# An antibody Fv against a Xanthocytophaga helix-turn-helix domain-containing protein

The target sequence is: MDELLTYDQVAELLKVKKTTVKNWASLGKIPKTGIRGRFSRKAIEAWIEMQHVPSAIEIMKENLRNFKRK

Our starting antibody, numbered sequentially along each chain, is: VH: EVKLVESGGGLVQPGGSLKLSCATSGFTFSDNVMYWVRQNSEKRLEWVAFIRPDGSQKFYADIVKGRFTISRDNAKNTLYLQMSRLKSEDTAMYYCTRINYPVDDDDDDDVLENDWGQGTLVTVSA VL: DIQMTQTTSSLSASLGDRVTISCRASQDIDDDLNWYQQKPDGTVKLLIFYADNLASGVPSRFSGSGSGTDYSLTISNLEQEDIATYFCQQHDVDYSTFGGGTKLEIL

Predicted complex (target, then binder):
């Protein structure tokens, strides 16, 4: 198993609020481990790359727009 | 206006069955996690079951697992609880509740909304 | 399973007072804690979610605090409509439990 991340660490990786990550977990939209409040870094990164969660795709697109060089 | 209206409660003998319904309006039902919560005569609140917005996952309290089934019909904006093999301990007011978990990532996405119905009474008595 | 304990079952206070209601979890719940108000007529309303976030439409005299296993609800400037029973709830993604409730009466 790779690195396990907390809610705070996932929020920083995805550039979203901690409560957003908690909301996604509560809706079943983000991969979780069997350990309360712990996430696999590799699973999160794979989930984003596979583009199988539409809300994650929208959030990644918005975060990319916010980081564009002008 | 948000409305959650429970129905289907009543008096039933031990070992019997009931199906509860919760008719909803005033919000996008298919965006909400839906819950059944009960309150007994001692005023204790107990979570009974919840179901994710698309119905893909269902979760039950241990004390009802195998006897109760939560379900939803998103086309009819209705939540259900099928109760079987009822016991006297199941006597309670059953509330339908909803939670709106925002998923937008704008700056004010912290708001979480919750509403409860008025309840429907289930009495299990010999 | 996670047990939620509200050791004070009943509390009396005066109008304008500041009261604090405590809730303890049997293990770390990482701020996954809600507070609910149940009025005498049976109506239930969410006050606080994720330990310290004020729910929509709730007066700012309500606030939540705590972390780990110990959480509190504070009501400042107590008003007549605050006569109610207050429940804490832990809510995990697939499991939930409530505290036993704290009944607030106003002298």
């Amino acid at each position: 198993m790779d690195e396990l991340l907390t809610y705070d660490q996932v929020a920083e990786l995805l550039k979203v609020k901690k409560t957003t990550v908690k909301n996604w977990a509560s809706l079943g939209k983000i991969p979780k481990t069997g350990i309360r409040g712990r996430f696999s870094r590799k699973a999160i990164e794979a989930w984003i790359e596979m583009q199988h969660v539409p809300s994650a795709i929208e959030i990644m697109k918005e975060n990319l727009r916010n980081f564009k060089r002008k | 206006e948000v409305k959650l209206v429970e129905s289907g409660g009543g008096l039933v003998q031990p070992g019997g069955s009931l199906k509860l319904s919760c008719a909803t309006s005033g919000f996008t039902f298919s965006d909400n996690v839906m819950y059944w919560v009960r309150q007994n005569s001692e005023k204790r609140l107990e979570w009974v079951a919840f179901i994710r917005p698309d119905g893909s996952q269902k979760f039950y309290a241990d004390i009802v697992k195998g006897r109760f089934t939560i379900s939803r019909d998103n086309a009819k904006n209705t939540l259900y609880l099928q109760m079987s093999r009822l016991k006297s301990e199941d006597t309670a007011m059953y509330y339908c509740t909803r939670i709106n978990y925002p998923v937008d990532d704008d700056d004010d996405d912290d708001v979480l909304e919750n509403d409860w119905g008025q309840g429907t009474l289930v009495t299990v008595s010999a | 399973d996670i047990q939620m304990t509200q050791t004070t079952s009943s509390l009396s206070a005066s109008l304008g007072d500041r009261v604090t209601i405590s809730c303890r979890a049997s293990q770390d719940i990482d701020d996954d804690l809600n507070w609910y108000q149940q009025k005498p007529d049976g109506t239930v309303k969410l006050l606080i979610f994720y330990a310290d976030n004020l729910a929509s439409g709730v007066p700012s005299r309500f606030s939540g605090s705590g972390s780990g296993t110990d959480y509190s609800l504070t009501i400042s400037n107590l008003e007549q409509e605050d006569i109610a029973t207050y429940f804490c709830q832990q809510h995990d993604v697939d499991y939930s439990t409530f505290g036993g409730g704290t009944k607030l009466e106003i002298l």

Every structure and binding outcome here is a computer prediction, and none is measured in an experiment.

## The heavy-chain loops and their light-chain neighbors

We begin with heavy Y101M and heavy D105G, which together are predicted to disfavor binding. In the parent, our best design so far, heavy Tyr101 rests against target Asn23, while heavy Asp105 has no lasting contact. With both replaced, the model cannot place the antibody reliably. Methionine lacks tyrosine's flat ring and glycine can loosen a loop, so either might be responsible. We keep the parent.

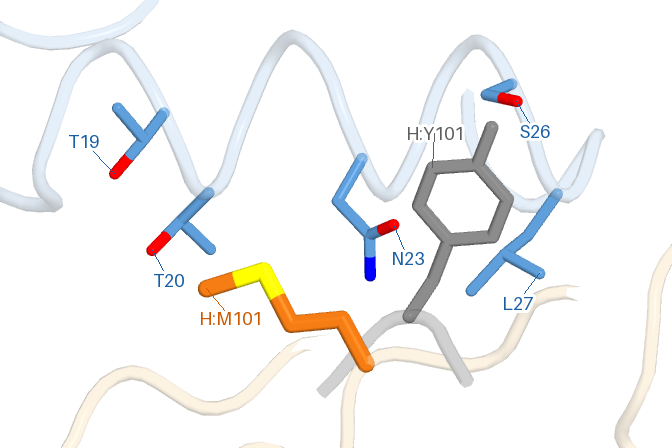
Heavy Y101M near target Asn23, Ser26 and Leu27, with the old side chain gray, the new one orange and target residues blue. In every panel, a dashed line is a polar contact in that particular model; the text goes by what most predictions agree on, which may be fewer bonds.

With heavy R52K and light D32E, the antibody is predicted to bind more tightly. In CDR-H2, heavy Arg52 lies against target Leu27 and Gly28; lysine instead touches Ser26 and Leu27 and hydrogen bonds to the Ser26 backbone. In CDR-L1, light Asp32 forms salt bridges with target Lys22 and Arg36. Glutamate keeps the Arg36 bridge, packs against Lys22 and hydrogen bonds to target Tyr7, plausibly thanks to its extra carbon.

Elsewhere, heavy Gln57 bonds to the backbone of target Gly28 and heavy Asp105 engages target Val16 and Lys17, although light Ile29 loses its backbone bond to target Arg36. We cannot divide the credit, and both replacements enter the new parent.

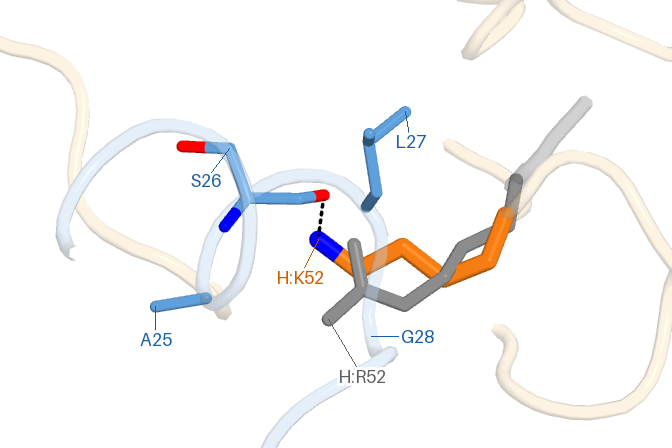
Heavy R52K beside target Ala25, Ser26, Leu27 and Gly28.

Next come heavy Y101M and light D92E, and the estimated affinity is far lower than the parent's. Heavy Tyr101 now covers target Asn23, Ser26 and Leu27, while light Asp92 packs against target Arg36 and pairs with its charge. The variant has no dependable pose. Glutamate preserves that negative charge, so the loss may reflect its length, the missing ring, or both.

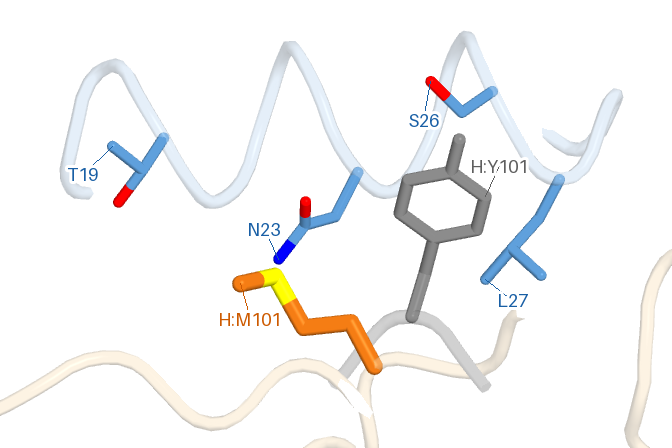
Heavy Y101M, overlaid on the parent's pose, near target Asn23, Ser26 and Leu27.

The design with heavy D104Y and light Y50E is predicted to underperform the parent. Heavy position 104 stays peripheral, grazing target Thr20 as aspartate and Lys17 as tyrosine. In CDR-L2, light Tyr50 lies against target Thr19 and Lys22 and hydrogen bonds to Asn23. Glutamate gains a salt bridge to Lys22 but gives up the other partners. Heavy Asp105 also lets go of target Val16 and Lys17, while heavy Asp108 gains a backbone bond to Lys17. The new charge pair apparently cannot offset the losses, and the parent stays.

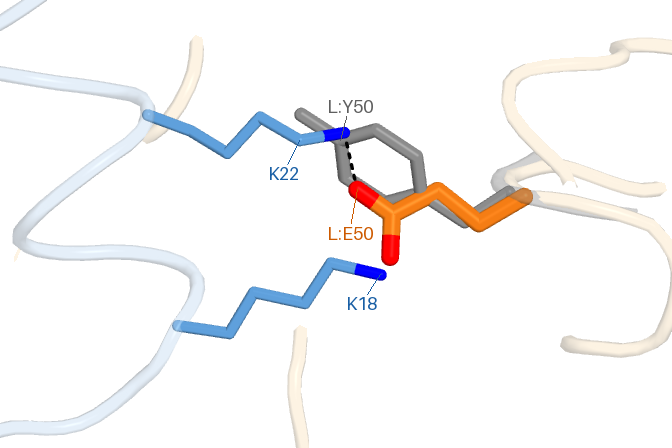
Light Y50E near target Lys18 and Lys22, with the parent overlaid on the new pose.

Now consider heavy Y101M with light I29Y, a combination predicted to strongly disfavor binding. The parent sets heavy Tyr101 against target Asn23, Ser26 and Leu27, and light Ile29 against target Arg36. No reliable arrangement emerges for the variant. A bulky ring might crowd CDR-L1, but the recurring loss of heavy Tyr101 is also a suspect.

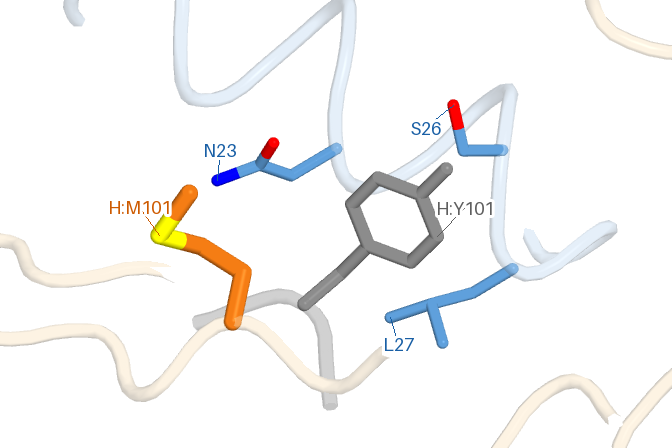
Heavy Y101M, superimposed on the parent's pose, beside target Asn23, Ser26 and Leu27.

## The rim and the light-chain loops

With heavy F59L and light D28K, the antibody is predicted to bind far more loosely. Heavy Phe59 only brushes target Lys32, light Asp28 only brushes target Arg36, and the variant cannot be placed with confidence. Such faint contacts do not explain the loss, though adding positive charge near a basic surface may contribute.

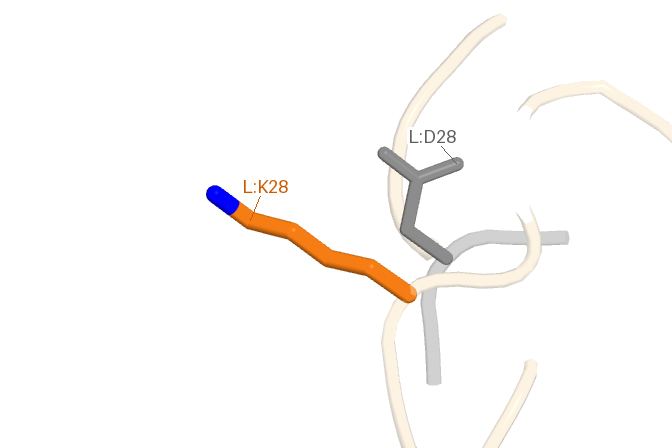
Light D28K, with no target residue close enough to draw.

For light D31S with light V93P, the estimated affinity is higher than the parent's. Light position 31 merely skims target Lys22 with either side chain. In CDR-L3, light Val93 sits against target Ala25 and Lys32; proline keeps these contacts and adds Ser26. Heavy Asp110 also gains a hydrogen bond to target Thr19. Proline's ring may steady the loop while offering a compact nonpolar surface, though its effect is not isolated. Both replacements go forward.

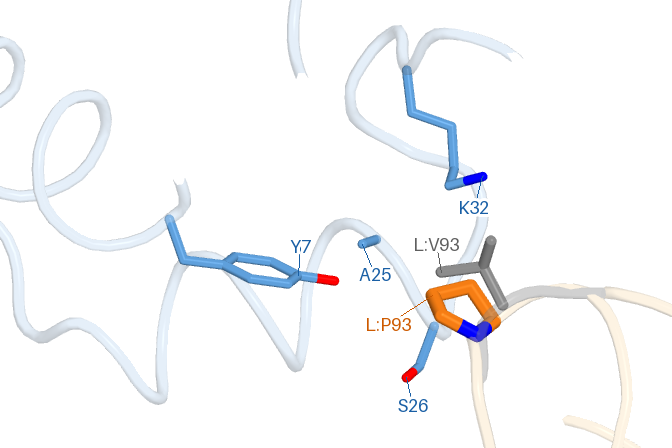
Light V93P near target Tyr7, Ala25, Ser26 and Lys32.

The design with heavy D110P and light E32D falls far behind the parent in predicted binding. Heavy Asp110 forms a salt bridge with target Lys17 and hydrogen bonds to Thr19 and Asn23. Proline's side chain can do neither, and it makes no lasting contact. Shortening light Glu32 leaves a salt bridge to target Lys22 but forfeits Tyr7 and Arg36.

The whole pose shifts. New interactions appear, including a salt bridge from heavy Asp104 to target Lys17, but heavy-chain contacts with target Ser26, Leu27 and Gly28 are lost. The original acids probably help hold the antibody in register, and we retain them.

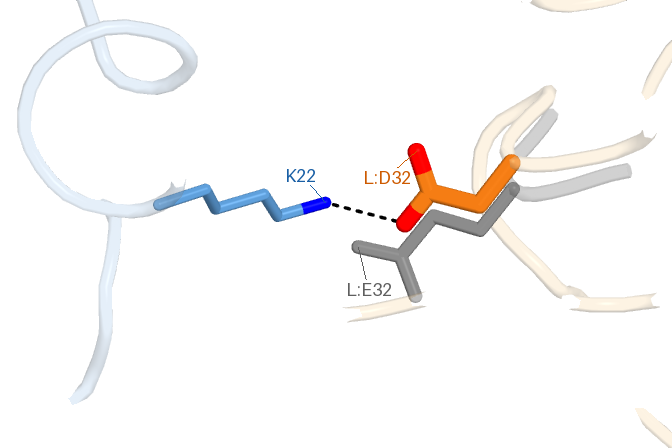
Light E32D beside target Lys22, with the parent superimposed on the new pose.

## Along the target helix and its flanking loops

Together, heavy Y101K and light Y50R are predicted to weigh heavily against binding. In the parent, these tyrosines cover target Thr19, Lys22, Asn23, Ser26 and Leu27 between them. The variant finds no convincing pose. Flexible, positive side chains are probably poor substitutes for flat rings so close to the target's own lysines.

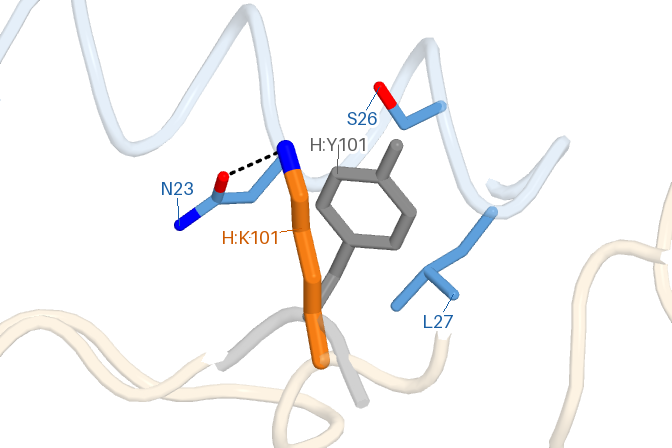
Heavy Y101K near target Asn23, Ser26 and Leu27.

With heavy K52Y and heavy D105Y, we expect much looser binding. Heavy Lys52 bonds to the backbone of target Ser26 and lies against Ser26 and Gly28. Heavy Asp105 nestles against target Val16 and Thr20, hydrogen bonding to Thr20 and the Lys17 backbone. The variant's placement is uncertain, perhaps because large rings cannot reproduce these close polar fits.

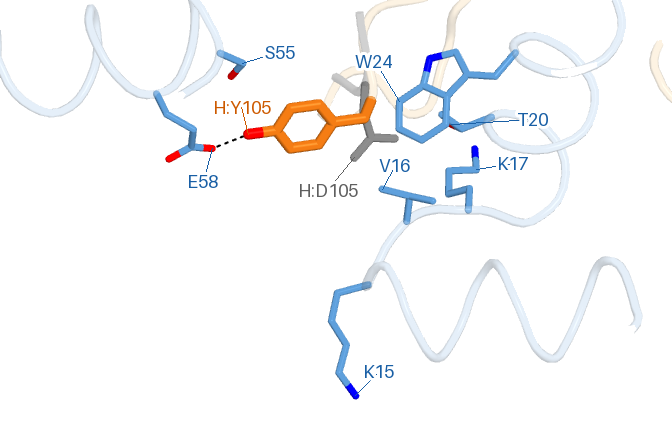
Heavy D105Y with nearby target residues including Val16, Lys17, Thr20 and Trp24.

For light P93G with light D94E, the estimated affinity is lower than the parent's. Light Pro93 packs against target Ala25, Ser26 and Lys32, whereas glycine only grazes the latter two. Light Asp94 has a salt bridge to target Lys32, which glutamate scarcely touches. Light His91 and Asp92 gain backbone bonds to target Arg36 and Lys32, respectively, and light Glu32 gains packing against target Tyr7. These seem insufficient to repay the lost packing and charge pairing, so the parent stands.

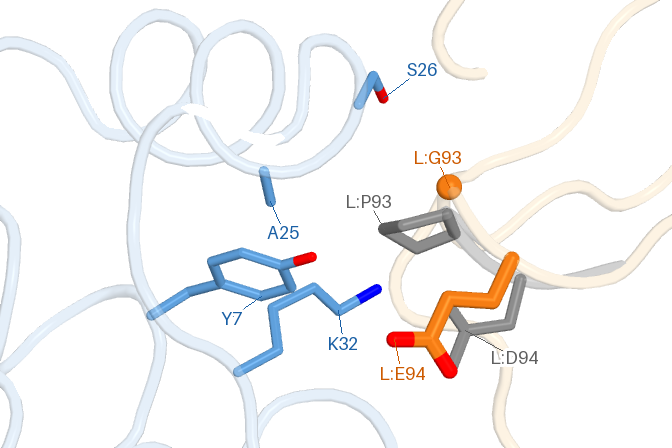
Light P93G and D94E near target Tyr7, Ala25, Ser26 and Lys32.

The design with heavy P53H and light E32D is predicted to trail the parent by a wide margin. Heavy Pro53 rests on target Leu27, and light Glu32 spans target Tyr7, Lys22 and Arg36. The variant has no trustworthy pose. Histidine may suit leucine poorly, and aspartate's shorter reach would fit both earlier comparisons at light position 32.

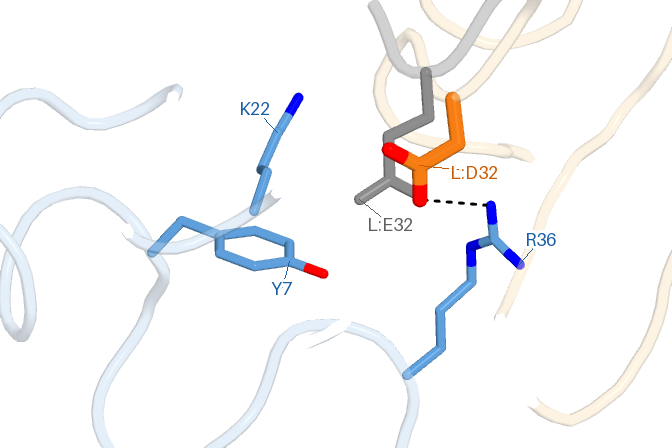
Light E32D near target Tyr7, Lys22 and Arg36.

Within CDR-H3, heavy Y101R and heavy P102M are predicted to greatly disfavor binding. Heavy Tyr101 covers target Asn23, Ser26 and Leu27, and the backbone of heavy Pro102 bonds to Asn23. Again the model cannot settle on a complex. Losing both the aromatic face and proline's restraint may unsettle this stretch of the loop, so we keep the parent.

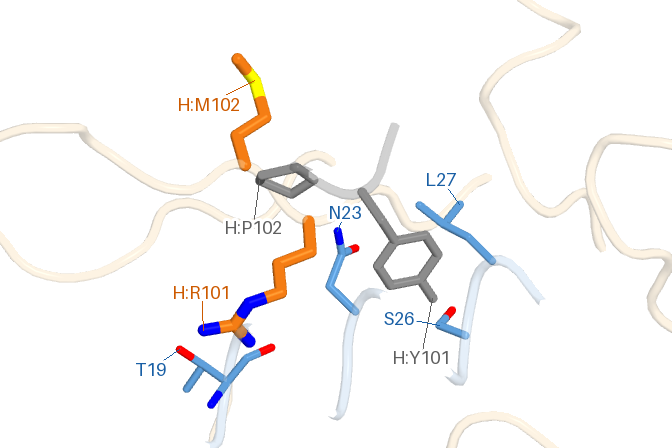
Heavy Y101R and P102M near target Thr19, Asn23, Ser26 and Leu27.

## The acidic stretches of CDR-H3 and CDR-L1

With heavy D108E and light D30L, the antibody is predicted to bind more tightly. Heavy Asp108 has a backbone bond to target Lys17, while glutamate makes no steady contact. Light Asp30 forms salt bridges with target Lys18 and Lys22. Leucine surrenders these, keeps the backbone bond to Lys22, and packs against target Tyr7 and Arg36. Light Glu32 also gains packing against Tyr7, while light Pro93 loses target Ser26.

Why might this trade pay? Exposed salt bridges compete with water and can be worth less than covering a nonpolar surface. That is an inference, since the replacements come together, and both join the parent.

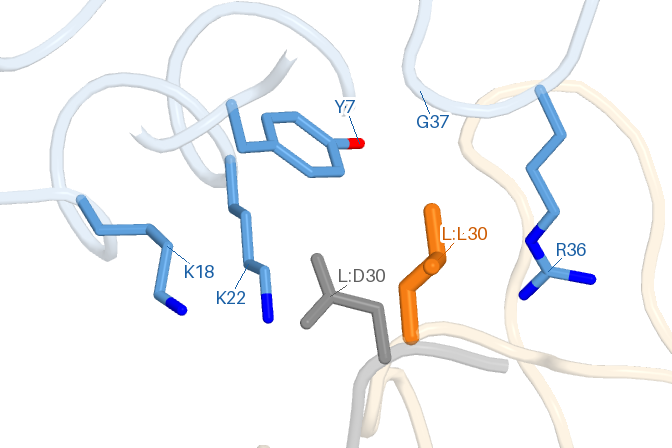
Light D30L among target Tyr7, Lys18, Lys22 and Arg36.

For heavy N32S with heavy D105N, the estimated affinity is lower than the parent's. Heavy position 32, in CDR-H1, has no steady contact before or after. Heavy Asn105 preserves aspartate's contact with target Val16 and its bonds to Thr20 and the Lys17 backbone, but no longer packs against Thr20. Heavy Lys52 also loses target Gly28. These small changes explain little, though losing negative charge near a basic loop may matter. We keep the parent.

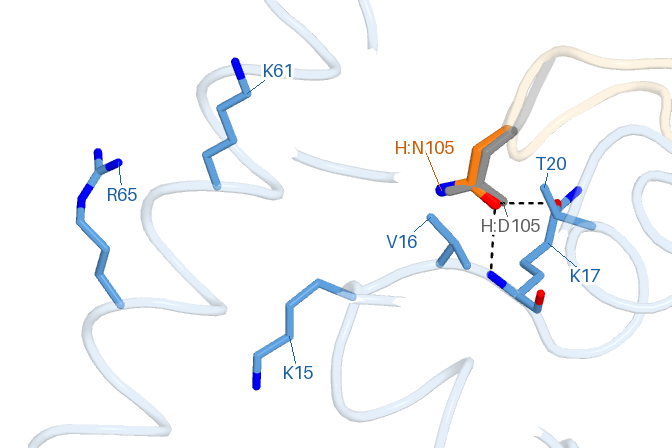
Heavy D105N near target Lys15, Val16, Lys17 and Thr20.

## What this target wants

The best design carries heavy R52K and D108E with light D30L, D31S, D32E and V93P. It is predicted to bind far better than the start, with moderate confidence in the modelled interface.

Its sequence is: VH: EVKLVESGGGLVQPGGSLKLSCATSGFTFSDNVMYWVRQNSEKRLEWVAFIKPDGSQKFYADIVKGRFTISRDNAKNTLYLQMSRLKSEDTAMYYCTRINYPVDDDDEDDVLENDWGQGTLVTVSA VL: DIQMTQTTSSLSASLGDRVTISCRASQDILSELNWYQQKPDGTVKLLIFYADNLASGVPSRFSGSGSGTDYSLTISNLEQEDIATYFCQQHDPDYSTFGGGTKLEIL

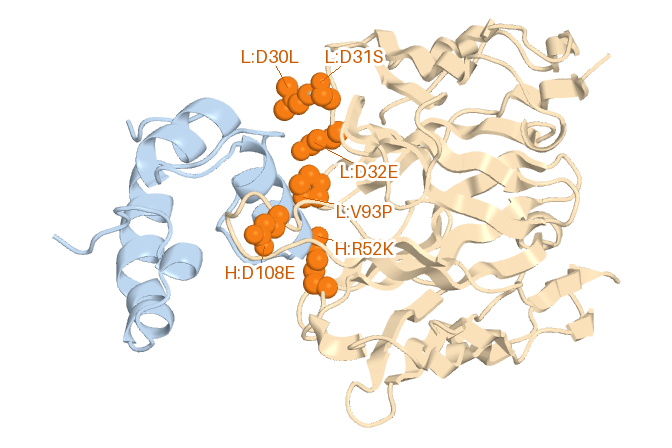
The final complex, with the target pale blue, the antibody pale orange and side chains that differ from the start as orange spheres.

The predictions favor aromatic rings along the target helix: light Tyr50 over target Thr19 and Lys22, and heavy Tyr101 over target Asn23, Ser26 and Leu27. Every design replacing heavy Tyr101 loses a reliable pose, although each carries another replacement too. At the helix's end, they favor heavy Lys52 bonding to the target backbone and compact heavy Pro53 against target Leu27.

Around this core, they favor acids of the right length: heavy Asp105 and Asp110 near target Lys17, light Glu32 and Asp92 at target Arg36, and light Asp94 at target Lys32. Nonpolar packing complements them, with light Leu30 against target Tyr7 and Arg36, and light Pro93 against target Ala25 and Lys32.

As far as paired replacements can tell us, the predictions argue against added positive charge, bulky rings at tight polar sites, and swapping the loop prolines for flexible residues. They also caution against chasing salt bridges at the expense of packing, even on a target this rich in lysine.